Designing an antibody against a DUF6950 protein

The target was a DUF6950 domain-containing protein from Phyllobacteriaceae, or possibly one domain of it. The site comprised a helix near its N-terminus, the following loop, and neighbouring loops and strands.

Target sequence: MDTLYAHLHRWMAEPFVWGKSDCMLVLADYLIALGYPDAAAKWRDQYDSALSCQKVSGFLNDPAGVMGEAAASIGLEPTSGPDRGDVGVVRIRDQDGIKLMGAVCLGKNWALKGEYTVVICKPLEILAAWKVDRA

Starting antibody Fv: VH: QVQLQQSGAELARPGASVKLSCKASGYTFDFYDMNWVKQRTGQGLEWIGEIDISFDKIYYNEKFKGKATLTADKSSSTAYMQLSSLTSEDSAVYFCTRFGLIDDDTFIPVFYWGQGTLVTVSA VL: QAVVTQESALTTSPGETVTLTCRSSTGAVANGRLVNWVQEKPDHLFTGLIGGTSNRVPGVPARFSGSLIGDKAALTITGAQTEDEAIYFCALKYYYLQVFGGGTKLTVL

All structures and binding effects were predictions from computer-built interfaces, not measurements. Numbering ran sequentially along each chain, and below, residues without a heavy-chain or light-chain label are the target's.

We began with heavy-chain S54V and L101D. The serine grazed Ala6, while the leucine nestled against Leu8, His9, Met12 and Ile120. Computed binding fell sharply, and the start remained the working design. No reliable pose emerged, but burying a charge in that largely hydrophobic patch was probably costly.

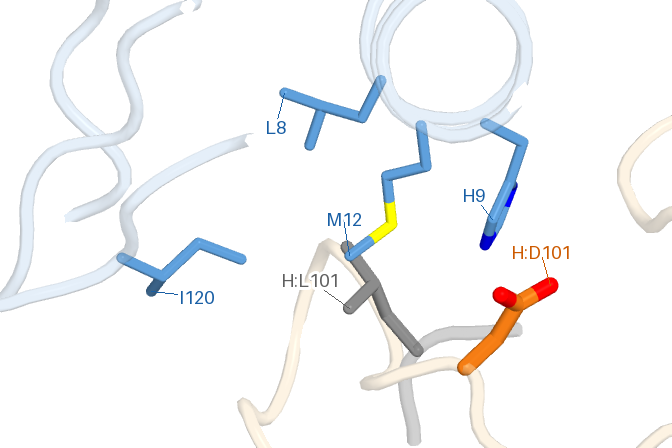
Heavy-chain L101D is overlaid on the earlier pose, with the old side chain gray, the new orange, and target Leu8, His9, Met12 and Ile120 blue. Dashes in these pictures mark polar contacts in a single prediction; the text follows the consensus of the predictions, so the two can differ.

Next came heavy-chain Y32H, at a residue touching Tyr5 and His9, and light-chain Y95L. The latter tyrosine lay between Trp11 through Phe16 and the loop around Tyr116, hydrogen-bonding to the Gly114 and Thr117 backbones. The pair was predicted to destabilize the complex greatly. Histidine made little contact and leucine reached only Pro15, suggesting an underfilled pocket.

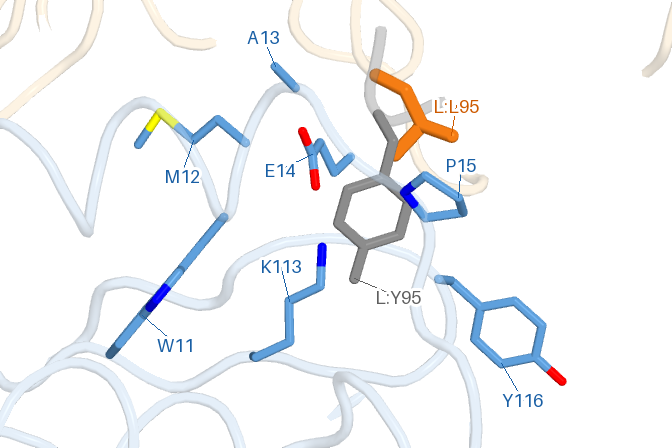
Light-chain Y95L is shown with target Trp11, Pro15 and Tyr116.

Heavy-chain Y32Q revisited the tyrosine against Tyr5 and His9, while heavy-chain D52Y replaced an aspartate skimming Arg10. Computed binding held level. Glutamine kept Tyr5 and the new tyrosine met His9, perhaps sharing the old job. Neither edit was kept.

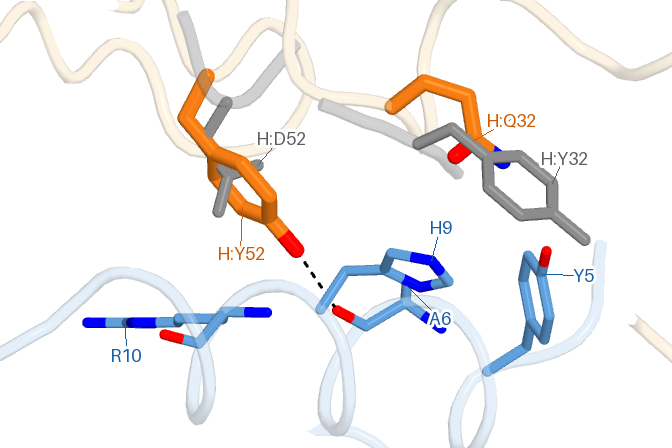
Heavy-chain Y32Q and D52Y appear with target Tyr5, His9 and Arg10.

Heavy-chain Y32M changed that same tyrosine, alongside heavy-chain F99L at a contact with Met12. Computed binding went up, and this became the working design. Leucine retained Met12, while methionine lay along Met1, Tyr5, Ala6 and His9. Flexible side chains may have fitted the helix better, though neither edit was tested alone.

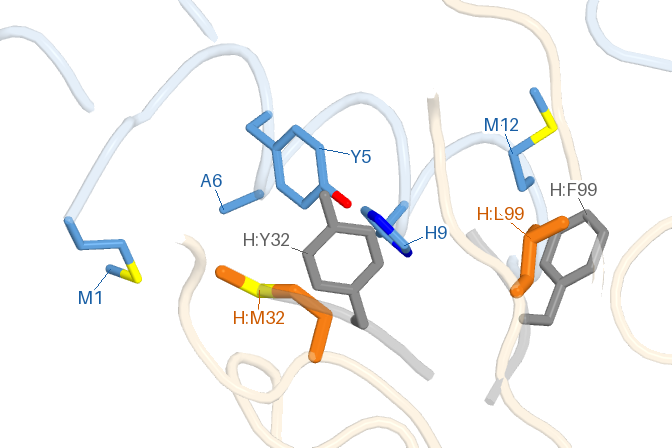
Heavy-chain Y32M and F99L appear with target Tyr5, His9 and Met12.

Another candidate combined heavy-chain F55P and Y59H with light-chain N31P and G32E. The phenylalanine covered Ala6, His7 and Arg10, the glycine backbone bonded to Thr117, and the others made glancing contacts. Computed binding dropped steeply. Heavy-chain Pro55 met Glu14 instead, and the glutamate approached Asp94, so lost packing and charge repulsion were both plausible causes.

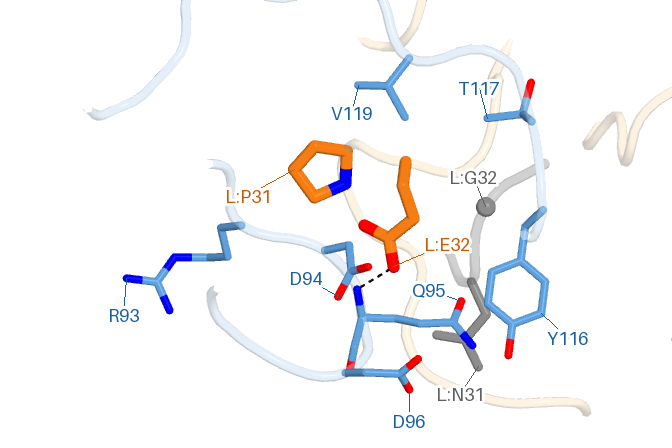
Light-chain G32E and N31P are drawn with target Asp94, Gln95 and Thr117.

Heavy-chain L99F and D104T then accompanied light-chain L34V and Y96H. Heavy-chain Leu99 touched Met12, the tyrosine held Ala13 and Pro15, and the other two were peripheral. Strong destabilization was predicted. Without a dependable pose, the contacts could not explain why.

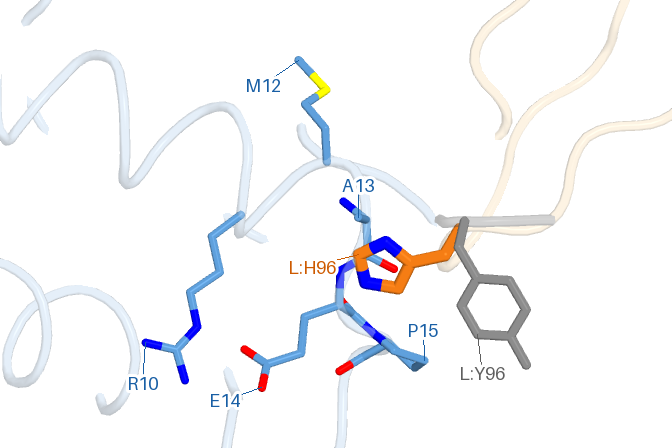
Light-chain Y96H is overlaid on the earlier pose beside target Ala13 and Pro15.

Heavy-chain F55L and Y59P replaced the ring over Ala6, His7 and Arg10 and a tyrosine brushing Ala13 and Glu14. Computed binding went far down. Leucine touched Ala13 instead, and proline made no lasting contact. The helix may have needed a broad aromatic face, or proline may have distorted the antibody backbone.

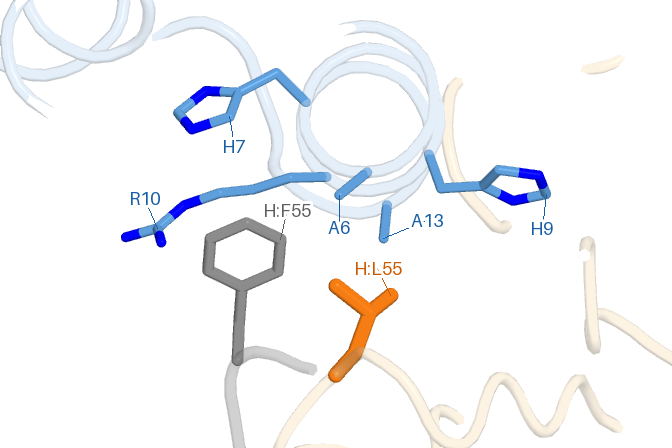
Heavy-chain F55L is shown with target Ala6, His7, Arg10 and Ala13.

Heavy-chain F55T changed that ring again, with light-chain Y96R at the tyrosine against Ala13 and Pro15. This was predicted to destabilize the complex severely. Threonine made no steady contact, while arginine held Ala13 but not Pro15, again pointing to lost aromatic packing.

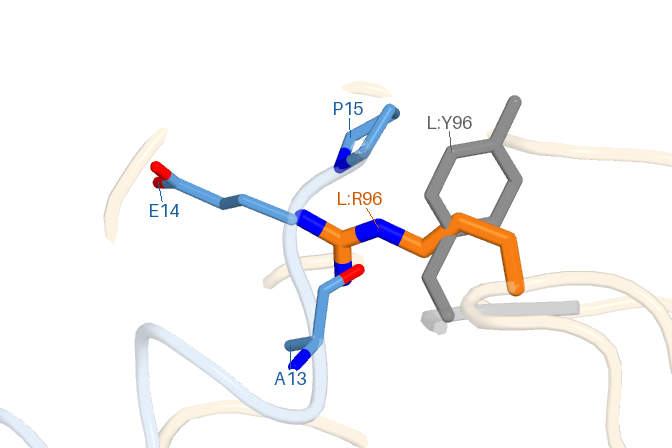
Light-chain Y96R appears with target Ala13, Glu14 and Pro15.

Heavy-chain R98F and T106F replaced an arginine scarcely reaching Tyr5 and a threonine whose backbone bonded to Asn109. Predicted stability was essentially unchanged, and neither edit was retained. Heavy-chain Phe106 kept the bond and leaned on Lys108 and Asn109, but heavy-chain Met32 lost helix contacts, possibly cancelling the gain.

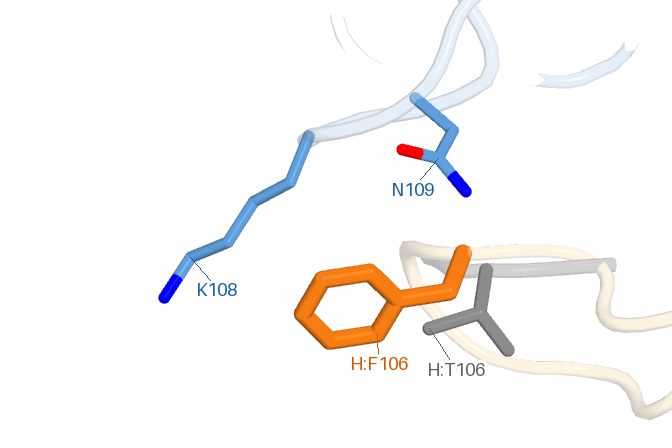
Heavy-chain T106F is drawn with target Lys108 and Asn109.

Heavy-chain D103E altered an aspartate salt-bridged to Arg84, and light-chain Y95V replaced the pocket tyrosine. Computed binding fell a long way. Glutamate traded the bridge for contact with Tyr5, while valine reached only part of the pocket. Either loss could have mattered.

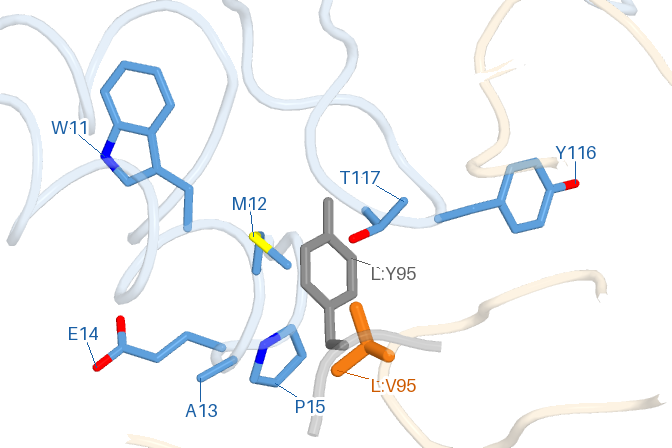
Light-chain Y95V is shown with target Trp11, Pro15 and Thr117.

Heavy-chain G100V and D104E came with light-chain R33L and L34Y. The old residues only brushed the target, around Tyr5, Leu106 and Thr117. The set was predicted to stabilize the complex and entered the working design. The glutamate backbone bonded to Arg84, light-chain Leu33 and Asn31 met Tyr116, and heavy-chain Pro109 reached Ile120, while the new valine and tyrosine made little contact. Extra packing probably helped, but no single edit could be credited.

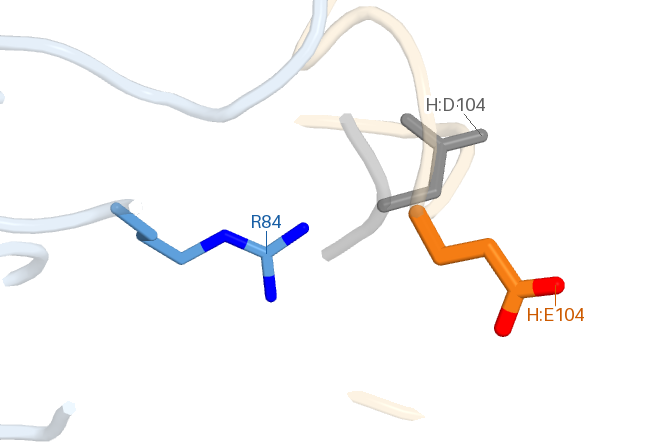
Heavy-chain D104E appears beside target Arg84.

Heavy-chain F29Y, Y59K and L99R and light-chain Y94W then changed residues touching, respectively, Tyr5, Ala13, both His9 and Met12, and Tyr116. Computed binding dropped heavily. The antibody shifted, and heavy-chain Met32 lost Tyr5 and Ala6. Despite new hydrogen bonds from lysine and tryptophan, a charged arginine against Met12 may have fitted poorly.

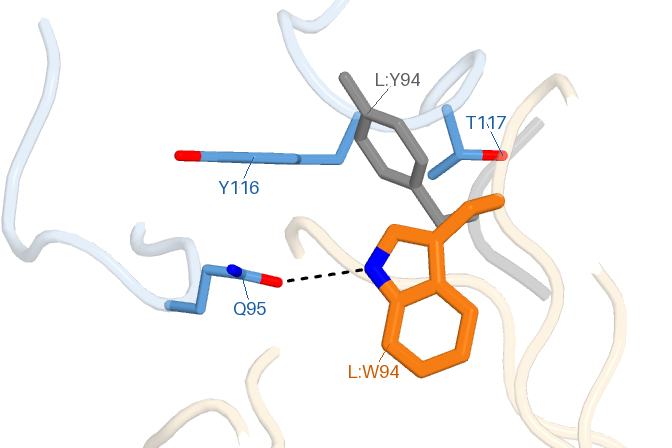
Light-chain Y94W appears with target Gln95 and Tyr116, the old antibody overlaid on the new pose.

Heavy-chain D33E and Y59G replaced an aspartate hydrogen-bonded to His9 and the tyrosine on Ala13. The prediction was a much less stable complex. Both contacts vanished and the pose moved, perhaps because the tyrosine had helped seat the antibody.

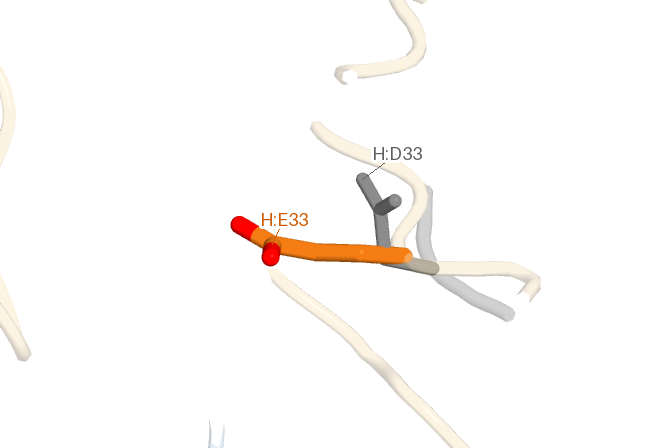
Heavy-chain D33E is shown with the old antibody overlaid on the new pose and no target residue close enough to draw.

Heavy-chain F29S joined light-chain A30T, Y94F and Y95G. In order, the old residues touched Tyr5, grazed Gln95, rested on Tyr116 and filled the pocket. Computed binding plunged. Threonine met Gln95 and phenylalanine kept Tyr116, but serine lost Tyr5 and glycine offered only a backbone bond to Tyr116. The emptied pocket was a likely cause.

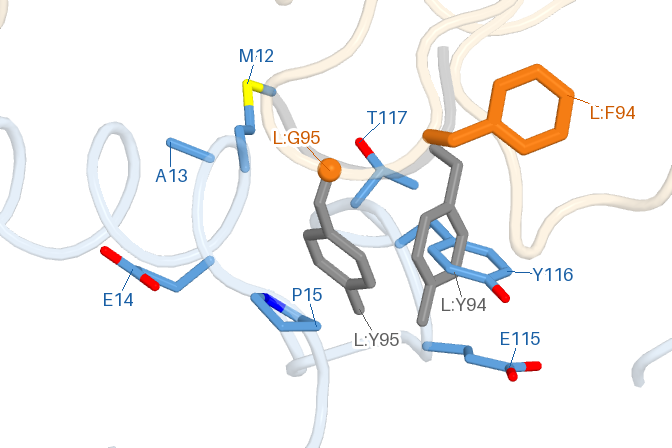
Light-chain Y95G and Y94F are drawn with target Met12, Pro15 and Tyr116.

Heavy-chain M32V and E104Q were combined with light-chain L33K and Y95F, at residues contacting the helix, Arg84, Tyr116 and the pocket, respectively. Computed binding barely moved, and the working design stood. Valine kept Tyr5 and His9, while glutamine and lysine made little contact. Phenylalanine filled most of the pocket without tyrosine's hydrogen bonds, suggesting that the ring mattered more than the hydroxyl.

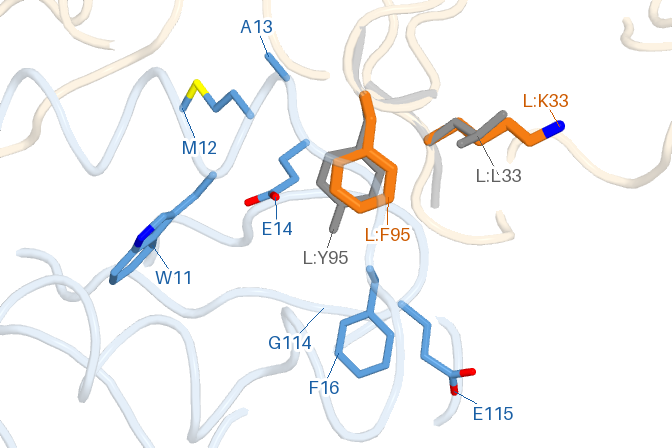
Light-chain Y95F and L33K appear with target Met12, Phe16 and Gly114.

Heavy-chain D30N, M32L and D33V came with light-chain Y34F. The methionine spanned Tyr5, Ala6 and His9, heavy-chain Asp33 bonded to His9, and the others hardly reached the target. Predicted stability stayed about the same, and the edits were left behind. Leucine lost contact, but valine met His9 and heavy-chain Phe31 covered Tyr5 and His9, apparently compensating.

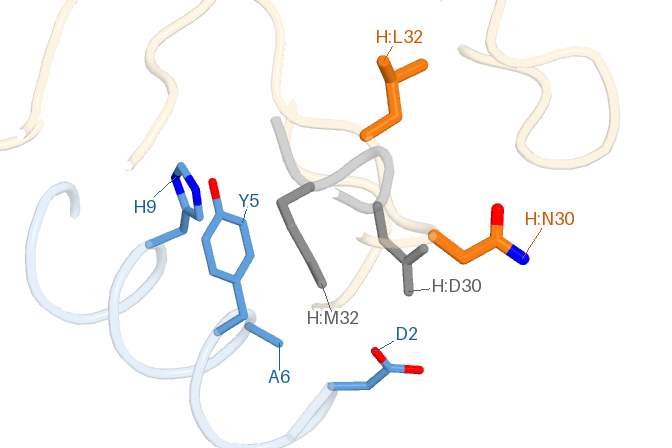
Heavy-chain M32L and D30N are shown with target Asp2, Tyr5 and His9.

The best design therefore carried heavy-chain Y32M, F99L, G100V and D104E with light-chain R33L and L34Y. Its interface was confidently modelled, and its computed binding far exceeded the start's.

Final sequence: VH: QVQLQQSGAELARPGASVKLSCKASGYTFDFMDMNWVKQRTGQGLEWIGEIDISFDKIYYNEKFKGKATLTADKSSSTAYMQLSSLTSEDSAVYFCTRLVLIDEDTFIPVFYWGQGTLVTVSA VL: QAVVTQESALTTSPGETVTLTCRSSTGAVANGLYVNWVQEKPDHLFTGLIGGTSNRVPGVPARFSGSLIGDKAALTITGAQTEDEAIYFCALKYYYLQVFGGGTKLTVL

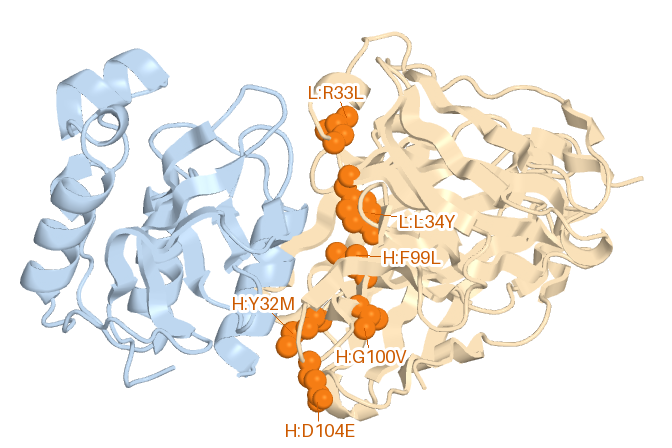
The whole final complex shows the target pale blue, the antibody pale orange, and side chains changed from the start as orange spheres.

So what did this target want? The predictions favored an aromatic ring at light-chain position 95, in the pocket between Pro15 and Tyr116, with light-chain Tyr96 beside it. Along the helix they favored aromatic heavy-chain Phe55 and Tyr59 and nonpolar heavy-chain Leu99 and Leu101, while heavy-chain positions 32 and 33 tolerated some variety. Extra packing on Tyr116, as from light-chain Leu33, also seemed welcome. Because edits always came in groups, these preferences remained inferences. The changes to avoid appeared to be removing those rings, putting charge against the Met12 patch, and placing an acid beside Asp94.